# Shaping a minibinder against a Thermus DUF4145 protein

Target, a DUF4145 domain-containing protein from Thermus (possibly one domain of it): MLYPQTGEAPPPHPDMPPAIRELYEEARGVLPASPRASAALLRVALEGLLEEAGNEKGSLADRLKRAHEEGKLTTQTYKLAGVLRLGGNAAAHYELWKIDPSQGQEDREMILALFEFLNEVTEELIAKPKRLEEMEQKLSRKLREEGP

Starting minibinder, 70 residues: QELSDEQSKAAVAFFLGRGRPGMSPYRQEAGREILKQLLAEDVDFEPALAVYPEERRAAMRRFIEEVERE

Co-folded model of the target and the binder:
């Protein structure tokens, strides 16, 4: 198989919202040519995930912290956001991701970690709540039916 | 082959500025403003366009021309 754009970065989480998935896929496609462009698109995707989960106000740092305080993100995922330096000023989205000539090739491993991070955030903010709600509904149905 | 830093910025600006269903107007406007800045700096967009499938490039060039006329 000679299609390397899918060989390093993981595919998007199956529950990723369509508009966010499009950003994620673009980030995968440009990664070989521009790790910086890839990272910028992933940060926009992360903001979109938080907005889909109802977290629209404040800096990216504020949104991530709030999601964690509300129990929507695990402590481990929240700590990873800090390692990935996702908590900078987010008041002007396009300025958040300055493309700087001094940021070099070492960013590639960090960017691969960003892909993994986006999938973990999707799992925790979207997939897990959906799955737990379905489980709760099944159990409630089973309890109603145990009488006969 | 990697893009220059300005070409990388162009790729992000083009992607955001085109707009699409579900994208906020704020992100679309931010992308268009960055693209206008890069046009004023006479950045060569062709290497950034070459990263994309050929069927998308003509639409991308038309979009760049539209922004240039603004």

The target site was largely helical. It combined nonpolar residues (A19, I20, L23, V30, A33, A37, L41, V44, W97) with acidic ones (E22, E26, E51) and basic ones (R36, R63, R108), while loops supplied M1, Y3 and S34.

All structures and binding outcomes described here were computed, not measured. Each trial made one or more replacements in the parent sequence, the best binder up to that point. The first parent was the starting design, which could not be placed reliably on the target.

## 1. F15L

Binder F15, in helix 1, had no assignable target partners. Carrying F15L, the modelled complex appeared about as stable as the parent's. The placement stayed uncertain with this smaller hydrophobic side chain, and the parent was retained.

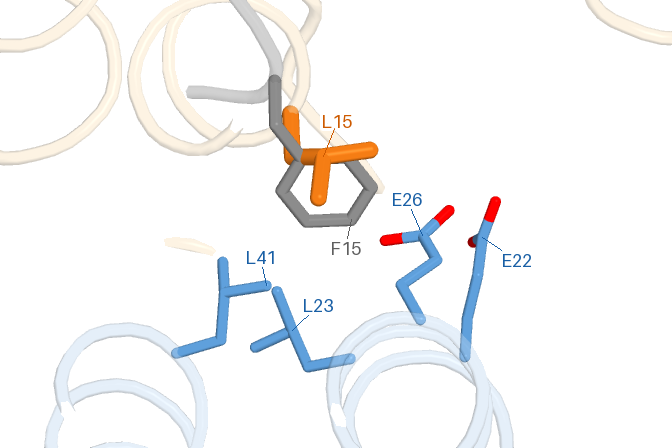
F15L with target E22, L23, E26 and L41, showing the old side chain in gray, the new one in orange and target residues in blue. In every panel, a dashed line is a polar contact in that particular model; a bond that most other predictions lack is treated as absent in the text.

## 2. L3E + I34Y + Y52F

Binder L3 and Y52 lay in loops and I34 in helix 2, all without established contacts. Relative to the parent sequence, L3E + I34Y + Y52F was predicted to bind worse and was dropped. No dependable pose emerged, and the loss could not be assigned to any one replacement.

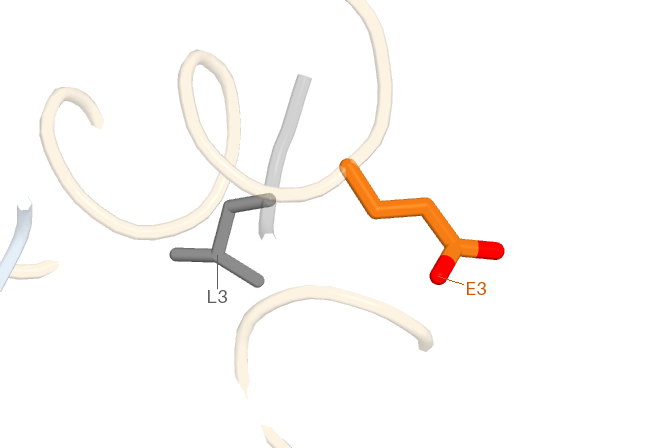
L3E, with the old binder superposed on the new pose and no target residue near enough to draw.

## 3. R56Y

The partners of binder R56, in helix 4, were undetermined. R56Y made the binder's predicted binding weaker and was discarded. An aromatic ring had replaced a positive charge, but there was no reliable complex to show why that mattered.

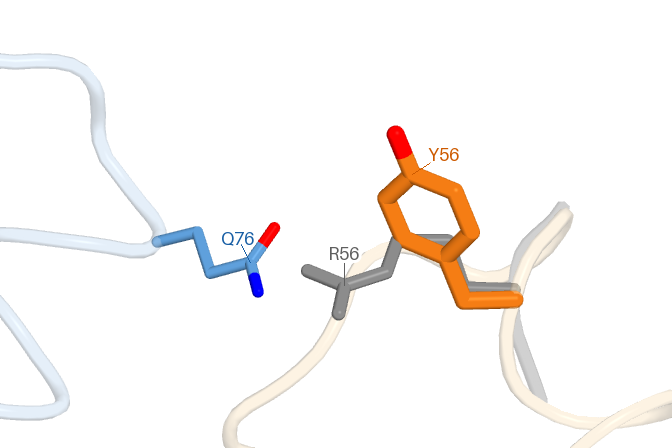
R56Y with target Q76, the old binder superposed on the new pose.

## 4. L3R

Binder L3, in the N-terminal loop, had no defined contacts. With R3, the computed complex appeared less stable than the parent's, so leucine stayed. The charged variant also lacked a settled position on the target.

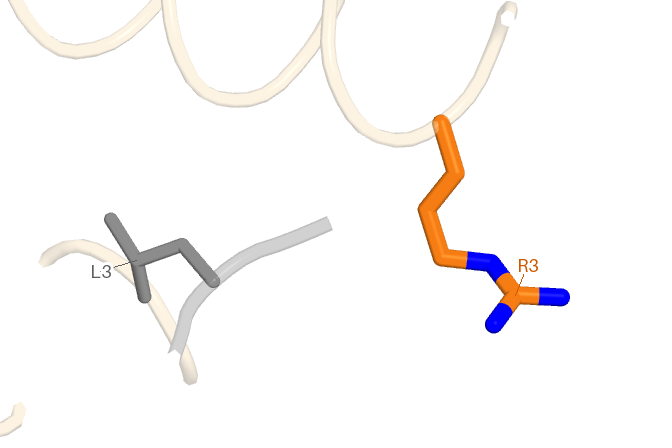
L3R, with the old binder overlaid on the new pose and no target residue within drawing range.

## 5. Y52K

The binder's loop residue Y52 had no known partner. Compared with the parent sequence, Y52K was expected to bind worse and was set aside. Lysine exchanged a broad ring for a flexible, charged chain, though no trustworthy contacts linked that to the result.

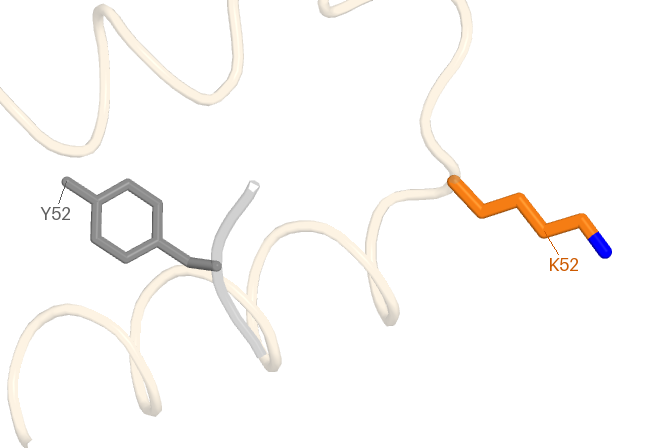
Y52K, with the old binder overlaid on the new pose and no target residue close enough to show.

## 6. K9V

Binder K9, in helix 1, had no established contacts. K9V lowered the predicted affinity and was not kept. The pose remained unresolved. Valine suits helices less well than lysine, which was one possible cost.

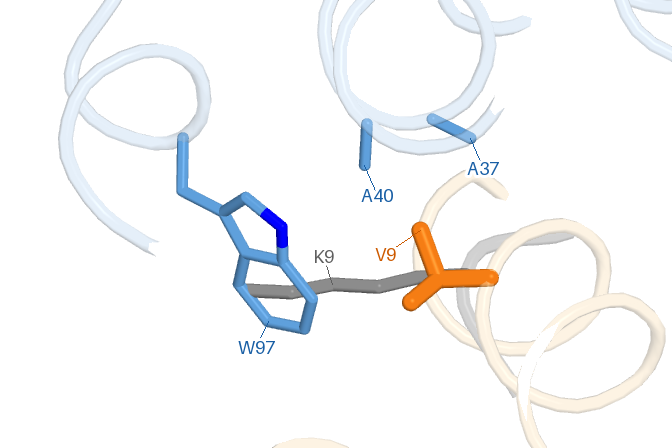
K9V with target A37, A40 and W97, the old binder superposed on the new pose.

## 7. R27Q

What binder R27, in helix 2, touched was uncertain. Carrying R27Q, the modelled complex appeared roughly as stable as before, and the parent stood. Removing the charge while keeping a polar side chain did not settle the pose.

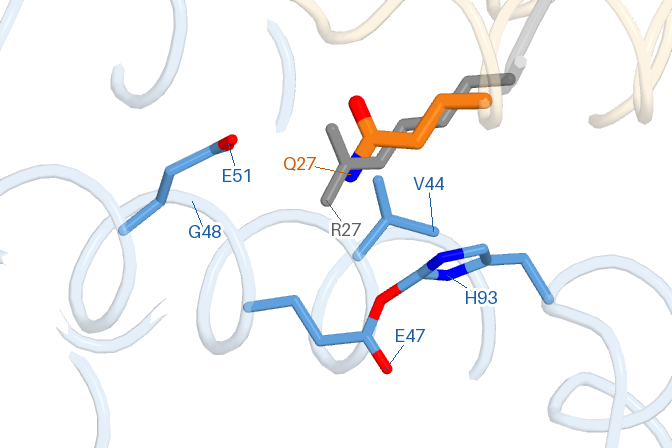
R27Q with target V44, E47, G48, E51 and H93.

## 8. K9L + A30L + I34L

Binder K9 in helix 1, and A30 and I34 in helix 2, had no assignable partners. Relative to the parent sequence, K9L + A30L + I34L was predicted to bind worse and was rejected. The added hydrophobic surface produced no defined interface, and the individual effects were inseparable.

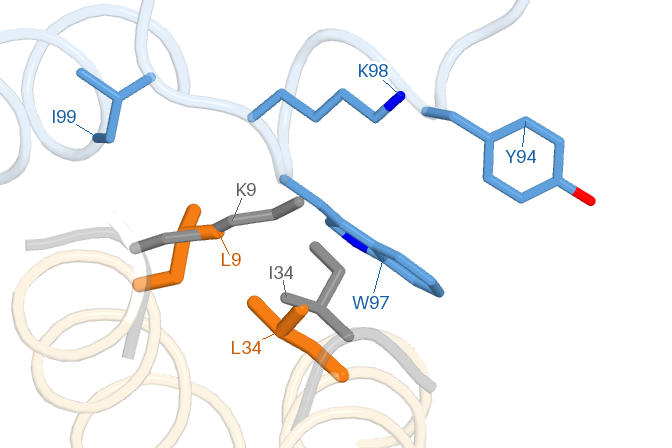
K9L and I34L with target Y94, W97, K98 and I99.

## 9. L3I

The binder's loop residue L3 still had no defined partner. L3I weakened predicted binding, and leucine was retained. Even an isomer was disfavored, suggesting sensitivity to side-chain shape, although no reliable pose supported this.

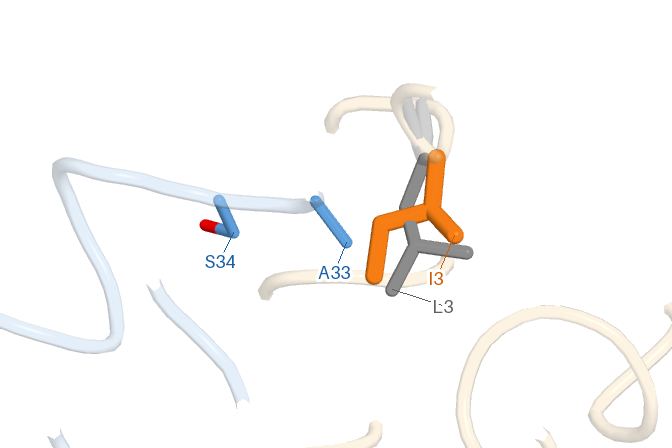
L3I with target A33 and S34.

## 10. S8W

Binder S8, in helix 1, had undetermined contacts. With S8W, the computed complex appeared less stable than the parent's, so serine stayed. Tryptophan may have been too bulky, but the placement was too uncertain to tell.

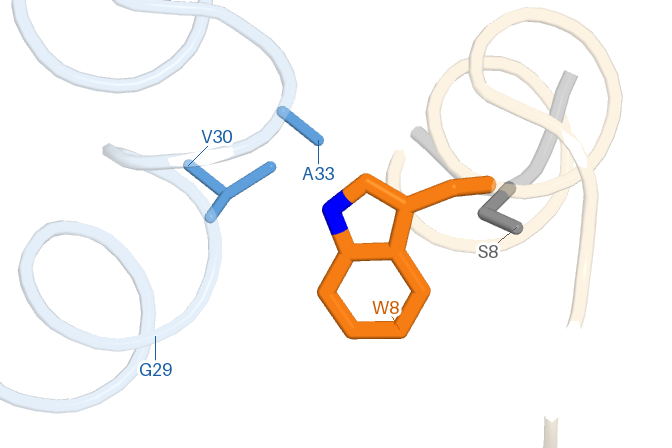
S8W with target G29, V30 and A33, the old binder overlaid on the new pose.

## 11. R27M

Binder R27, in helix 2, remained without an assigned partner. Against the parent sequence, R27M was expected to bind worse and was dropped. Since neutral glutamine had been tolerated, lost charge alone seemed an insufficient explanation, and the unresolved pose offered no other.

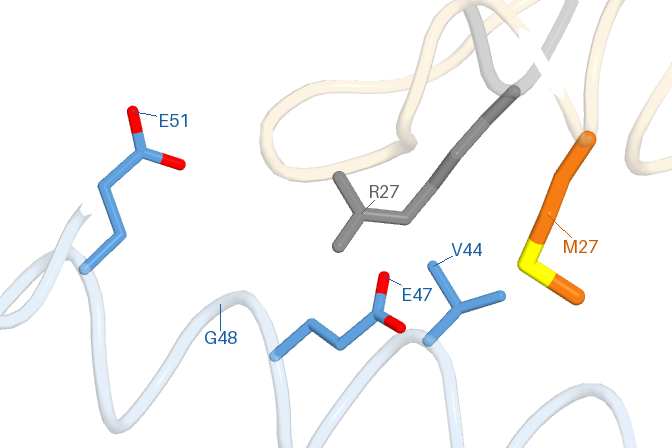
R27M with target V44, E47, G48 and E51.

## 12. A30I

Binder A30, in helix 2, had no established contacts. A30I left predicted binding about the same and was not carried forward. The larger side chain was tolerated but did not fix the binder's position.

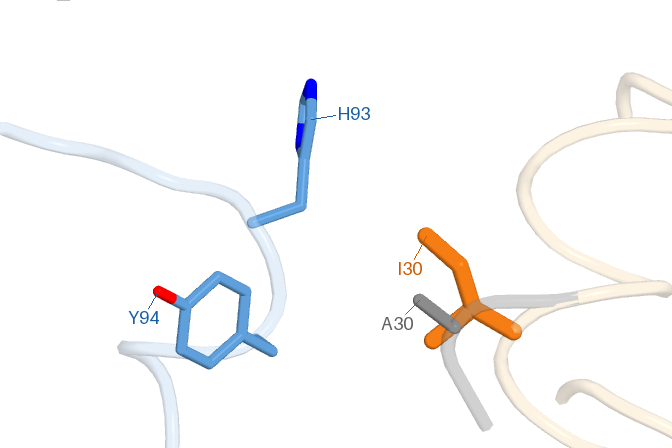
A30I with target H93 and Y94.

## 13. S4D + Y26R + R27N

Binder S4, in the N-terminal loop, and Y26 and R27, in helix 2, had no assignable partners. Carrying S4D + Y26R + R27N, the modelled complex appeared more stable, and this became the parent sequence.

Contacts could now be described. Binder R26 formed a salt bridge with target E51, while binder D4 only grazed target R36 and binder N27 brushed target V44. The new charge pair plausibly helped locate helix 2, but no variant isolated its contribution.

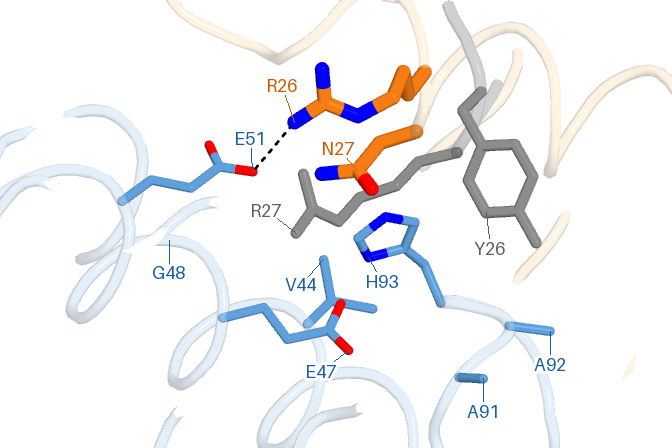
Y26R and R27N with target V44, E47, G48, E51 and H93.

## 14. F15S

In the new parent, binder F15 in helix 1 lay against target E22, L23, E26 and L41. Relative to that sequence, F15S was predicted to bind far better, and it became the parent.

Binder S15 hydrogen-bonded to target E26 and still touched L41. Nearby, binder L16 gained packing against target L41, binder R18 a salt bridge with target E26, and binder R20 contact with target A19. The phenyl ring had probably crowded a partly acidic surface, whereas serine offered a hydroxyl and let its neighbors approach. Leucine, which had made little difference in the starting design, was still bulky and had no such hydrogen bond donor.

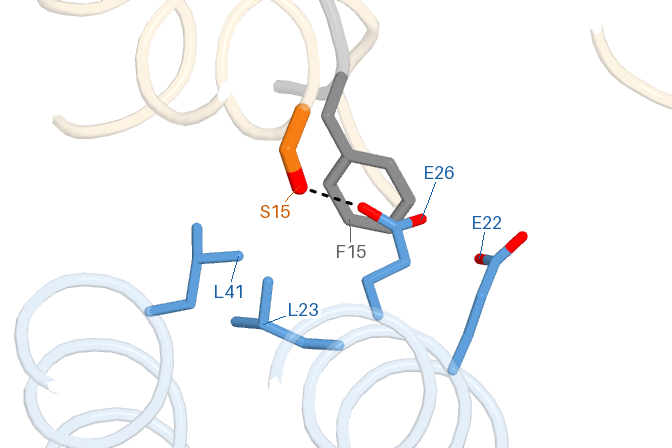
F15S with target E22, L23, E26 and L41.

## 15. R18Y

The binder's loop residue R18 formed salt bridges with target E22 and E26. R18Y made no clear difference to predicted binding, and the parent was kept.

Binder Y18 hydrogen-bonded to target E26, and binder Y52 gained contact with target V30. Binder V12 and L16 lost their packing on target L41, as did binder R20 on target A19. Gains and losses may have balanced, and the salt bridges from position 18 seemed dispensable.

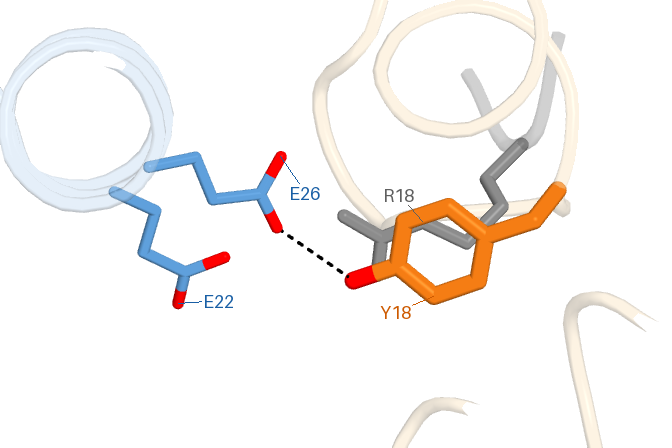
R18Y with target E22 and E26.

## 16. E55D

Binder E55, in helix 4, made no persistent target contact. With E55D, the computed complex appeared about as stable as the parent's, so glutamate stayed. D55 likewise found no lasting partner, although binder S8 picked up contact with target P101. Shortening an acid that was scarcely engaged presumably changed little.

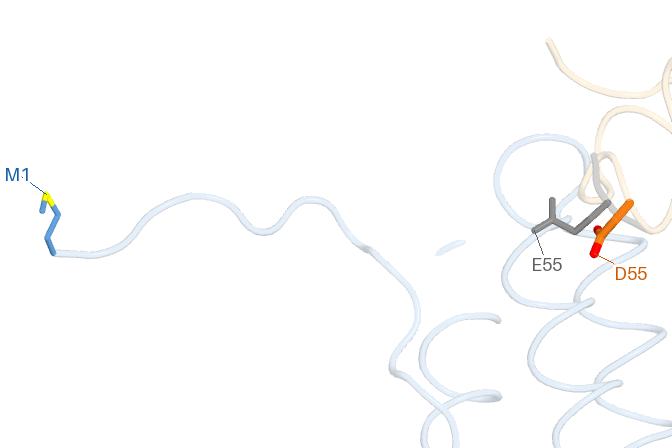
E55D with target M1.

## 17. Y52F

The binder's loop residue Y52 rested against target E26. Relative to the parent sequence, Y52F was predicted to bind better and was adopted.

Binder F52 packed against target V30 instead, and binder M23 gained contact with target I20. Without its hydroxyl, the ring probably suited the nonpolar valine better, a preference consistent with lysine's earlier result. Y52F had also appeared in trial 2, but there two other replacements and an undefined pose obscured its effect.

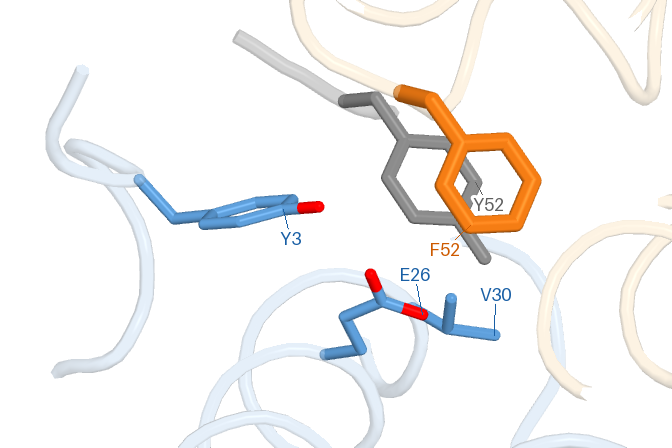
Y52F with target Y3, E26 and V30.

## 18. R18E + N27L + E29R

In this parent, binder R18 in the loop and E29 in helix 2 had no lasting contacts, while N27 in helix 2 touched target V44. R18E + N27L + E29R made predicted binding weaker and was discarded.

Binder L27 still met target V44, and E18 and R29 remained unengaged. Binder R26 gained a salt bridge with target E47, but packing was lost between binder L3 and target A33, binder L16 and target L41, and binder R20 and target A19. Repulsion of binder E18 by target E22 and E26 may have contributed, though the replacements were not tested separately.

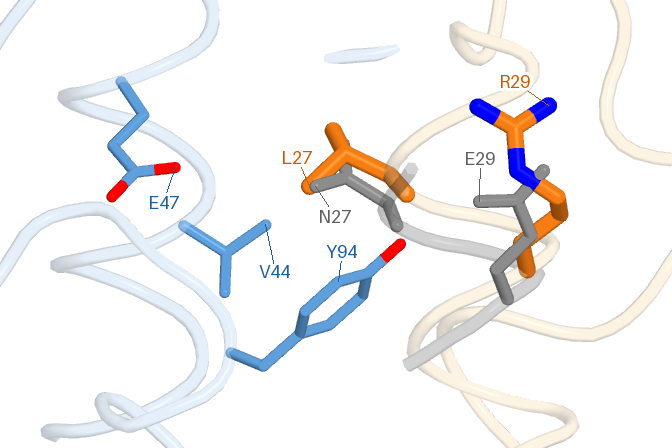
N27L and E29R with target V44, E47 and Y94.

## 19. Q28R

Binder Q28, in helix 2, had no persistent target partner. Carrying Q28R, the modelled complex appeared about as stable as the parent's, and the parent was retained. R28 also stayed unengaged, which probably explained the indifference to charge. Binder V12 lost contact with target L41 without evident cost.

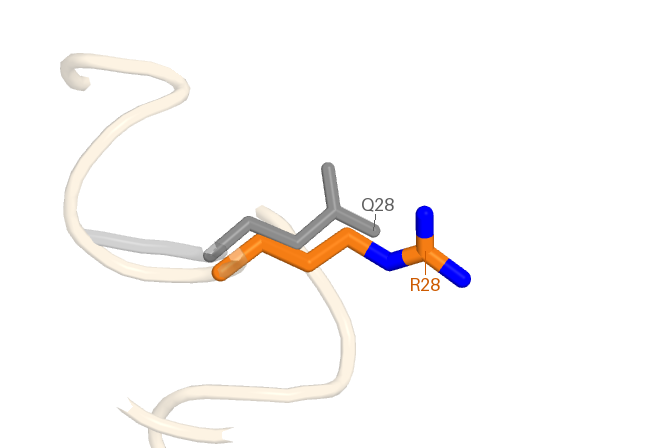
Q28R, with no target residue near enough to draw.

## The resulting design

The best design came from trial 17 and carried S4D + F15S + Y26R + R27N + Y52F. It had a confidently modelled interface and was predicted to bind far better than the start.

Final sequence: QELDDEQSKAAVAFSLGRGRPGMSPRNQEAGREILKQLLAEDVDFEPALAVFPEERRAAMRRFIEEVERE

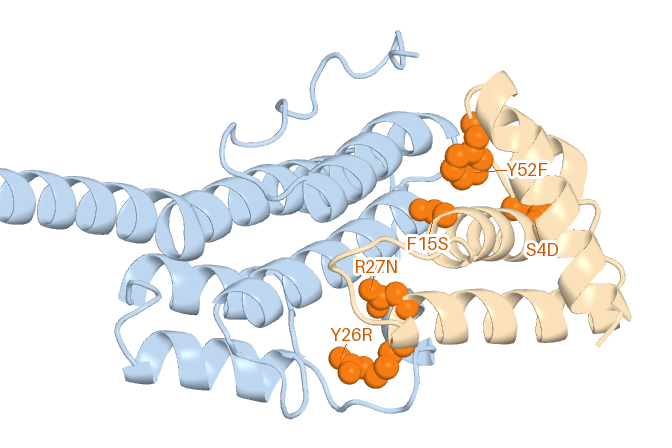
The whole final complex, with the target in pale blue, the binder in pale orange and side chains differing from the start as orange spheres.

## What the predictions favored

The modelled interface rested on nonpolar packing. Binder V12 and L16 covered target L41, binder M23 lay against target A19, I20, L23 and V44, and binder K9, V12 and I34 met target W97. At the binder's N-terminus, L3 packed on target A33 and S34 and made a backbone hydrogen bond to A33, while S8 hydrogen-bonded to target S34.

Complementary charges bordered this packing. Binder R20 and R56 paired with target E22 and E26, and binder R26 with target E51, despite lying near the like-charged target R63. Binder E2 and D5 paired with target R108 and R36, respectively.

The clearest preferences were for a small hydrogen bond donor at binder position 15, beside target E26, and a nonpolar ring at position 52, against target V30. Arginine at 26 and asparagine at 27 were favored only as a group with D4. The replacements at 28 and 55 mattered little.

The predictions argued against a bulky hydrophobe at binder position 15 and, less directly, an acid at 18. They also disfavored replacing binder L3, S8, K9 or R56, or introducing M27 or K52, although that evidence came from designs with no reliable pose.